# A nanobody against an archaeal UL30 family ribosomal protein

The target is a UL30 family ribosomal protein from a Micrarchaeota archaeon.

Target sequence: MLIAIIRVRGSIGVTHKVAETMKQLHLTRKNHCVVIEETETLKGMLQKVKDYVTWGELTEETNKKISAKGKQPYRLNPPKGGFKGSIKQPYPKGALGNRKEKINDLVNRML

Starting nanobody, numbered sequentially along the chain: DVQLQASGGGSVQAGGSLRLSCVASQNISNFLQMGWYRQVPGSQRERVALIMFQDPEYAGSVEGRFTISRDNAKNSIYLQMNNLKPEDSAVYYCRALALNFYWGQGTQVTVSS

Computed backbone of the complex, before any changes:
Amino acid sequence: MLIAIIRVRGSIGVTHKVAETMKQLHLTRKNHCVVIEETETLKGMLQKVKDYVTWGELTEETNKKISAKGKQPYRLNPPKGGFKGSIKQPYPKGALGNRKEKINDLVNRML
Amino acid sequence: DVQLQASGGGSVQAGGSLRLSCVASQNISNFLQMGWYRQVPGSQRERVALIMFQDPEYAGSVEGRFTISRDNAKNSIYLQMNNLKPEDSAVYYCRALALNFYWGQGTQVTVSS
Repeated sequence: MLIAIIRVRGSIGVTHKVAETMKQLHLTRKNHCVVIEETETLKGMLQKVKDYVTWGELTEETNKKISAKGKQPYRLNPPKGGFKGSIKQPYPKGALGNRKEKINDLVNRML
Repeated sequence: DVQLQASGGGSVQAGGSLRLSCVASQNISNFLQMGWYRQVPGSQRERVALIMFQDPEYAGSVEGRFTISRDNAKNSIYLQMNNLKPEDSAVYYCRALALNFYWGQGTQVTVSS
């Protein structure tokens, strides 16, 4: 299962462990996006950084669109219409965490 | 770009073993994921095994029979396939995620009854 992971929050106040996990995921700047195959190891890493990222299952159609931006990490624009919630709270009340298939809408608003 | 070269396929009787190899054109130490997929004609490629860093994960149909391993010194991953069954017959592809996803050329595995 292919997922997209988007960094929502910047580097201010992050712990060394969070910063290291983000570096391993190539998510070192706000609005960067990585597309990757879901694994149990990745699920564990996402839990470590859940307060800074959002993710979900990427459709083949959306993957074709984002791949046109070149090499990963993809440098996305800020989302049209914003993240539609607090960047300090989990989806659906906020912007963070697993948003399942709704990640495709967010990716499209950031292309 | 990363070039991936898969090898080690062949024909074997049911219950037999094969070891596939995939060699990358550059250092794999920083690759986020590598793995094996397989495809029979008329079907989509299916995931067989992934390794993320040194942590393997397997499709249920091959768990306990197949072992993925990673040798950073040889820029290679391997798939040890034991207790092979006719339904394991497919073209096997290696895949890597570095800065993008890359596929190797396939290697044919044929398992006879």

All structures and binding effects described here are predicted by computation, not measured at the bench.

## CDR1, CDR3 and the target's strands

The first mutant changes the binder's glutamine 33 to serine and phenylalanine 101 to glutamine. Gln33 packs against target Ile36 and Glu37 and hydrogen-bonds to the Glu37 backbone, while Phe101 rests on target Leu2 and Val35. The result is a much poorer predicted binder than the starting design, which remains the incumbent, or best so far. No reliable binding geometry emerges, so neither change can be singled out.

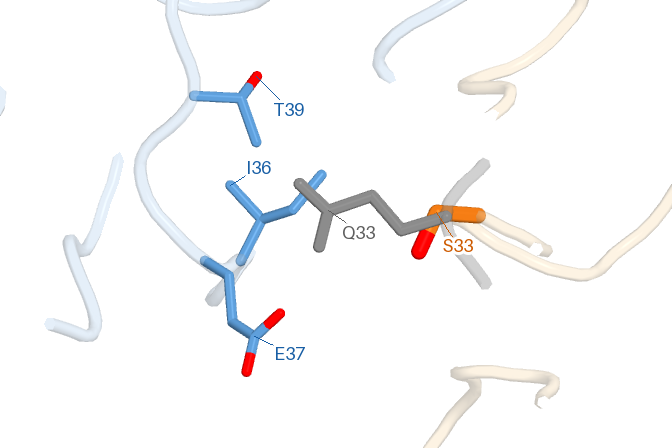
Glutamine 33 to serine near target Ile36, Glu37 and Thr39, with the old side chain gray, the new one orange and target residues blue. These views use one predicted model apiece and draw its polar contacts as dashes; a bond that most other predictions lack is treated as absent in the text.

## CDR2 and the target's helices

Next come phenylalanine 53 to tryptophan and aspartate 55 to leucine. Phe53 touches target Met45, and Asp55 hydrogen-bonds to target Thr41. This mutant is a poorer predicted binder. Trp53 lies against target Gln24 instead, Leu55 merely packs on Thr41, and framework Tyr37 loses its hydrogen bond to target Glu37. The larger ring may fit badly.

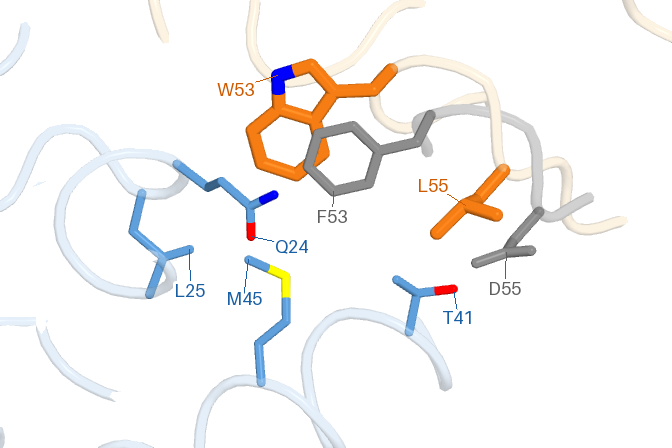
Phenylalanine 53 to tryptophan and aspartate 55 to leucine, with target Gln24, Thr41 and Met45.

Changing only aspartate 55 to asparagine, at the hydrogen bond to target Thr41, gives a comparable predicted binder, and the incumbent stays. Asn55 just grazes Thr41, suggesting that the bond contributes little.

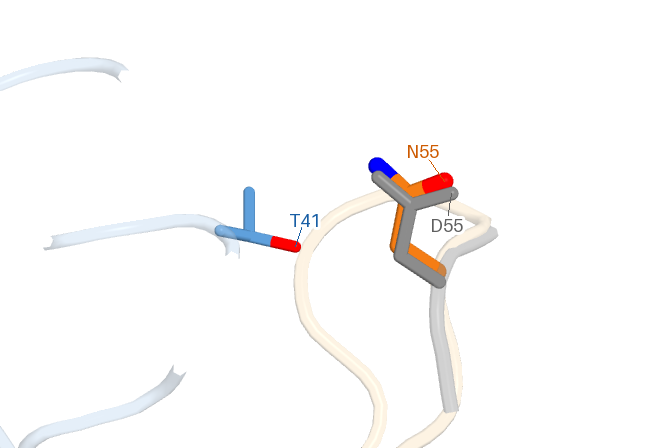
Aspartate 55 to asparagine beside target Thr41.

## Around target Val35, Ile36 and Glu37

In CDR3, leucine 97 to asparagine replaces a side chain that packs on target Ile36. A better predicted binder results, and it becomes the incumbent. Asn97 hydrogen-bonds to the backbone of target Val35. An exposed strand backbone offers polar partners that leucine's side chain cannot satisfy, which probably explains the gain.

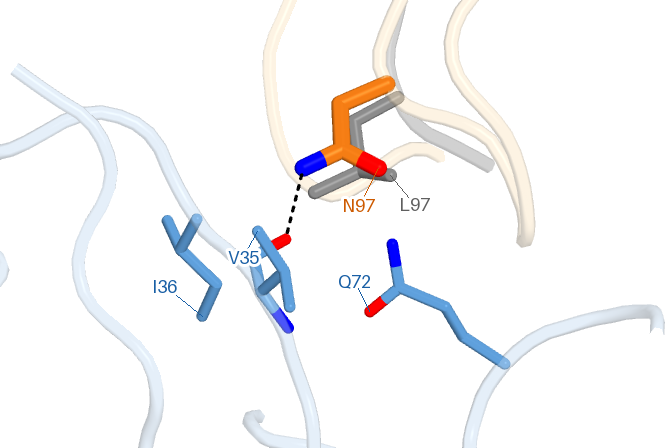
Leucine 97 to asparagine, with target Val35, Ile36 and Gln72.

Glutamine 33 to glutamate and phenylalanine 101 to isoleucine alter the binder's contacts with target Ile36 and Glu37, and with Leu2 and Val35, respectively. The pair makes a much poorer predicted binder. Glu33 keeps the backbone bond but leaves Ile36, Ile101 finds no lasting partner, and binder Arg95 loses its salt bridge to Glu37. Placing another negative charge beside Glu37 may compound the lost packing.

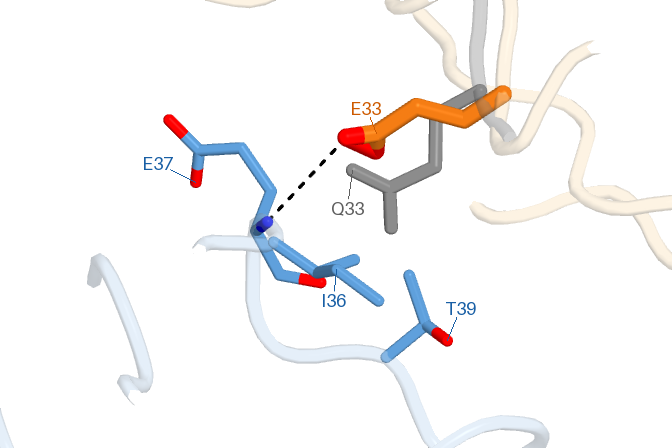
Glutamine 33 to glutamate, with target Ile36, Glu37 and Thr39.

The next mutant combines phenylalanine 53 to tryptophan with phenylalanine 101 to leucine. Phe53 now touches target Gln24 and Met45, and Phe101 covers Leu2 and Val35. It is a poorer predicted binder than the incumbent. Trp53 retains only Gln24, while Leu101 skims target Val35 and Gln72, perhaps lacking the ring's reach.

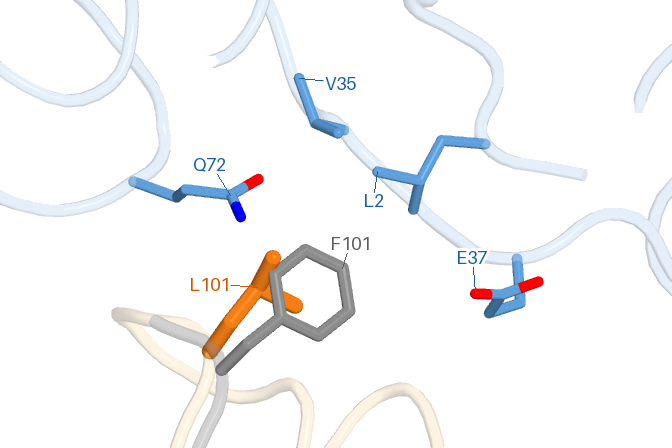
Phenylalanine 101 to leucine, with target Leu2, Val35 and Gln72.

Glutamine 33 to tyrosine, at target Ile36 and Glu37, comes with methionine 52 to leucine, where Met52 packs on target Thr41 and Leu42. Together they yield a much poorer predicted binder. The model settles on no trustworthy arrangement, leaving no contacts to explain the loss.

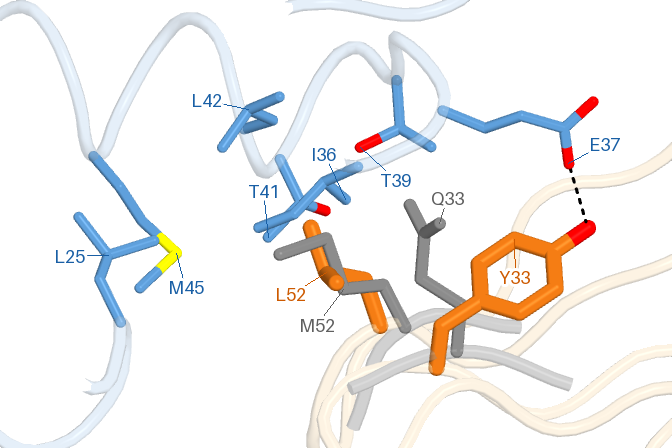
Glutamine 33 to tyrosine and methionine 52 to leucine, with target Ile36, Glu37, Thr41 and Leu42.

Within CDR1, leucine 32 to methionine joins glutamine 33 to asparagine. Leu32 lies against target His26 and Ile36, next to Gln33 on Ile36 and Glu37. This too is a much poorer predicted binder. Met32 keeps the same partners, but Asn33 hardly reaches the strand and makes no backbone bond, and binder Asn97 loses its bond to Val35. Asparagine, one carbon shorter than glutamine, is probably too short here.

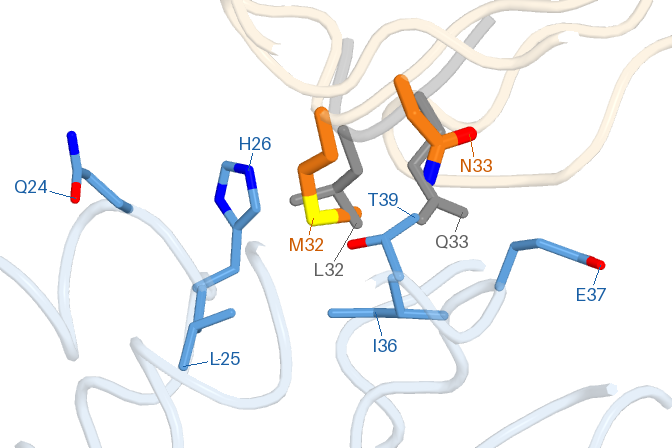
Leucine 32 to methionine and glutamine 33 to asparagine, with target His26, Ile36 and Glu37.

## The Thr41 helix and the Lys71 loop

Aspartate 55 to asparagine returns, now alongside Asn97, with Asp55 packing on and hydrogen-bonding to target Thr41. The mutant is neither a better nor a poorer predicted binder to any clear degree, and is not kept. Asn55 again only brushes Thr41.

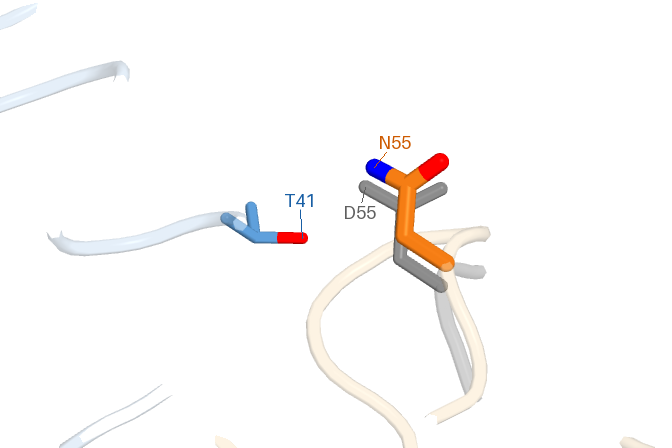
Aspartate 55 to asparagine next to target Thr41.

Leucine 32 to isoleucine is paired with leucine 99 to aspartate. Leu32 touches target His26 and Ile36, while Leu99 in CDR3 makes a backbone-to-backbone hydrogen bond with target Gln72. The mutant is a much better predicted binder and takes over as incumbent. Ile32 keeps the same partners. Asp99 preserves the backbone bond while packing on target Lys71 and forming a salt bridge with it, and binder Asn97 gains a hydrogen bond to Gln72. The new charge pair is the likeliest cause, although it is not tested alone.

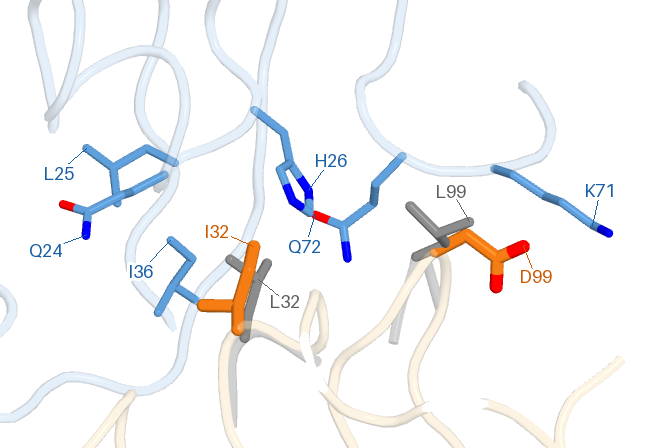
Leucine 32 to isoleucine and leucine 99 to aspartate, with target His26, Ile36, Lys71 and Gln72.

On this background, aspartate 55 to asparagine again replaces the hydrogen-bond partner of target Thr41. It gives an essentially equivalent predicted binder, so Asp55 stays. Asn55 packs on Thr41 without the bond, further evidence that neither bond nor charge matters much.

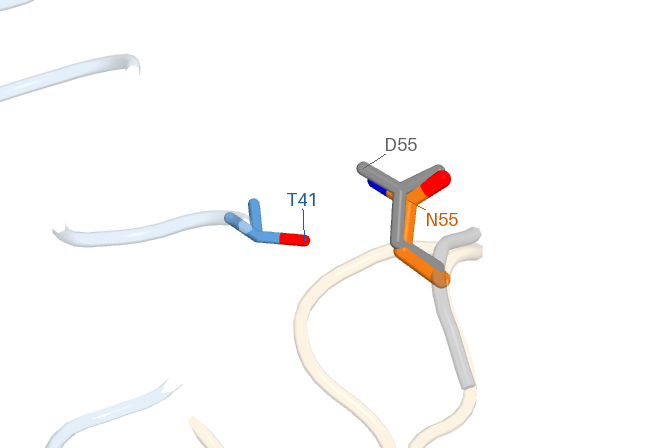
Aspartate 55 to asparagine at target Thr41.

Methionine 52 to histidine and glutamate 57 to arginine both fall in CDR2. Met52 rests on target Thr41 and Leu42, while Glu57 packs on Thr39 and hydrogen-bonds to the Glu40 backbone. The outcome is a much poorer predicted binder. His52 keeps the packing and bonds to Thr39, Arg57 bonds to Thr41 instead of Glu40, and binder Leu50 leaves target Glu37. The new hydrogen bonds apparently cannot make up for what is disturbed.

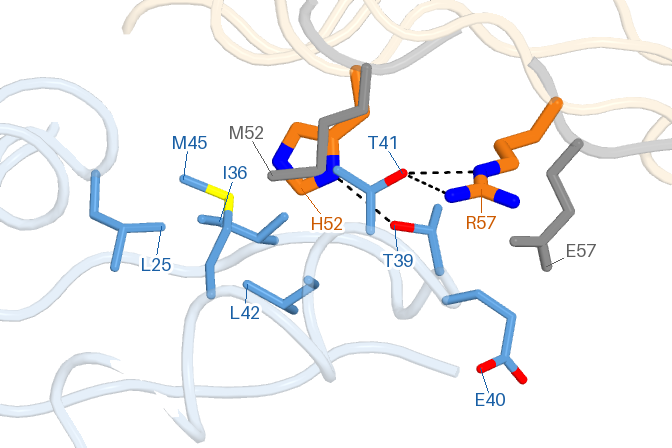
Methionine 52 to histidine and glutamate 57 to arginine, with target Thr39, Glu40, Thr41 and Leu42.

Glutamate 57 to asparagine, at target Thr39 and the Glu40 backbone, accompanies aspartate 99 to tryptophan, at Lys71 and Gln72. These changes produce a much poorer predicted binder. Asn57 stays on Thr39 but trades the Glu40 bond for one to Thr41. Trp99 keeps the packing and backbone bond but cannot form the salt bridge. Either loss could be responsible.

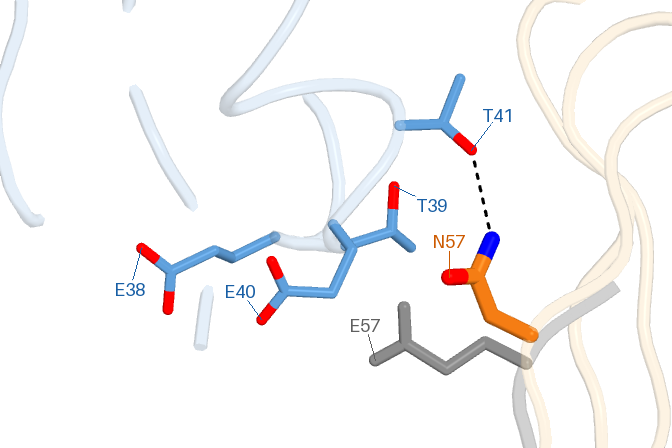
Glutamate 57 to asparagine, with target Thr39, Glu40 and Thr41.

Asparagine 97 to methionine and aspartate 99 to asparagine follow. Asn97 bonds to target Gln72 and the Val35 backbone, and Asp99 pairs with Lys71. The mutant is a poorer predicted binder. Met97 only packs on Gln72, and Asn99 holds the same place without the salt bridge, so lost polar pairing is the probable cost.

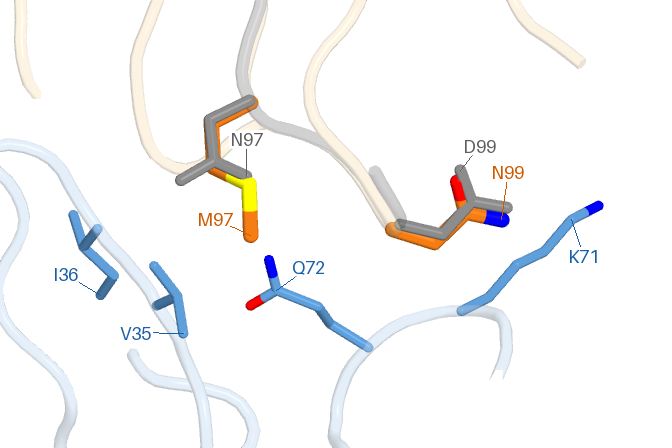
Asparagine 97 to methionine and aspartate 99 to asparagine, with target Val35, Lys71 and Gln72.

## Side-chain size along the helices and loop

Methionine 52 to glycine removes the binder side chain lying on target Thr41 and Leu42. This single change makes a poorer predicted binder. Gly52 has no stable contact, and binder Phe53 shifts from target Gln24 toward Ile36. Methionine seems to fill space that its neighbors cannot adequately cover.

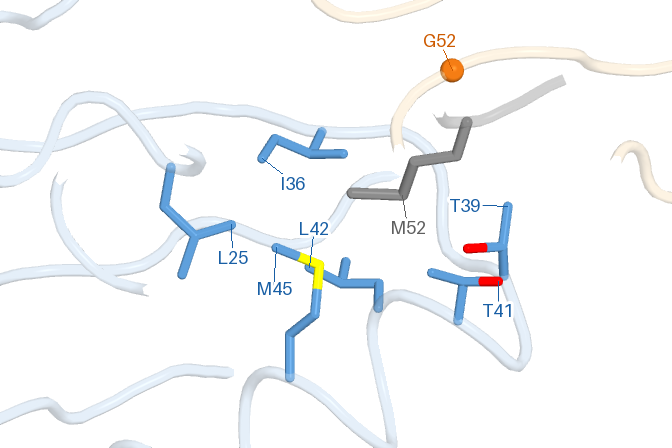
Methionine 52 to glycine, with target Ile36, Thr41, Leu42 and Met45.

Isoleucine 32 to leucine, at target His26 and Ile36, comes with phenylalanine 53 to glycine, at Gln24 and Met45. The combination is a better predicted binder and becomes the incumbent. Leu32 adds target Leu25 to its contacts. Gly53 makes no lasting contact, but binder Met52 now also reaches Ile36 and Met45. Removing the ring may let methionine settle in, though the restored leucine could also contribute.

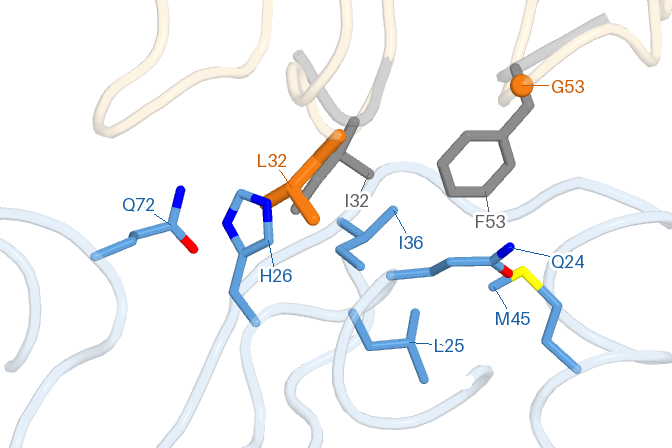
Isoleucine 32 to leucine and phenylalanine 53 to glycine, with target Leu25, His26, Ile36 and Met45.

Aspartate 55 to threonine is combined with aspartate 99 to tyrosine. Asp55 now simply packs on target Thr41, while Asp99 pairs with Lys71 and bonds through its backbone to Gln72. The result is a poorer predicted binder. Thr55 still touches Thr41, and Tyr99 retains the packing and backbone bond, making the missing salt bridge the main suspect.

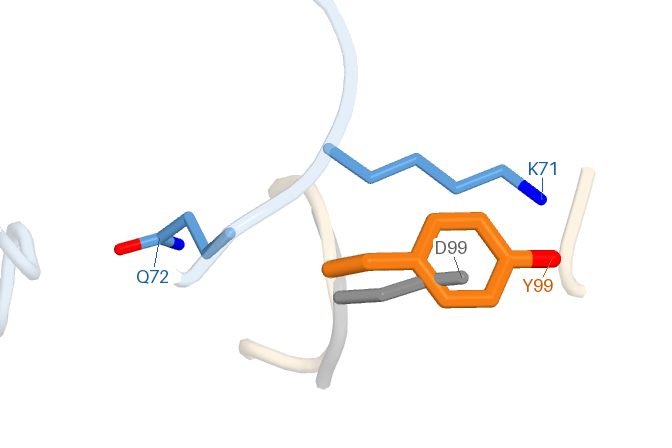
Aspartate 99 to tyrosine, with target Lys71 and Gln72.

## What the target asks of a binder

The best design carries phenylalanine 53 to glycine, leucine 97 to asparagine and leucine 99 to aspartate, with Leu32 restored. It is a much better predicted binder than the start, and its interface is modelled with confidence.

Final sequence: DVQLQASGGGSVQAGGSLRLSCVASQNISNFLQMGWYRQVPGSQRERVALIMGQDPEYAGSVEGRFTISRDNAKNSIYLQMNNLKPEDSAVYYCRANADNFYWGQGTQVTVSS

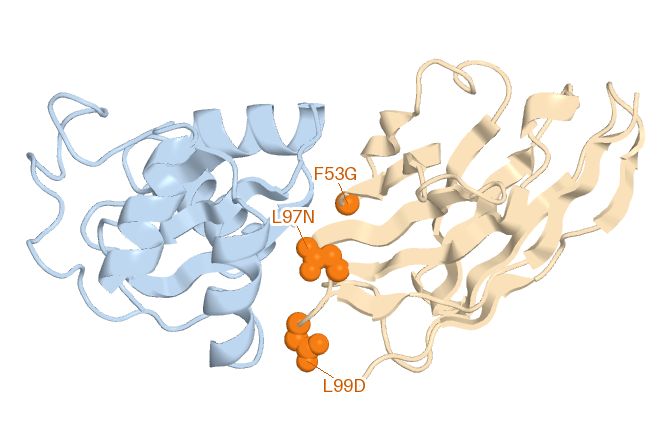
The whole final complex, with the target pale blue, the binder pale orange and side chains that differ from the start as orange spheres.

At the target's central strand, the predictions favor keeping binder Gln33, whose length and neutral amide suit Ile36 and the Glu37 backbone. Every mutant replacing it is a much poorer predicted binder, though each carries another change. Binder Arg47 and Arg95, never varied, supply positive charge to Glu37. In CDR3, the predictions favor a small polar Asn97 for target Val35 and Gln72, and a negative Asp99 for Lys71.

For nonpolar packing, they favor binder Phe101 over target Leu2 and Val35, an aliphatic residue at 32 against His26 and Ile36, and a long, flexible Met52 across Ile36, Thr41, Leu42 and Met45, with room left at 53. Binder Glu57 appears worth keeping for the Glu40 backbone, while 55 accepts aspartate or asparagine.

The predictions argue against removing the Met52 side chain and, less certainly because those changes come in pairs, against replacing Gln33 or Glu57, shrinking Phe101, putting tryptophan at 53, or giving up the charge at 99.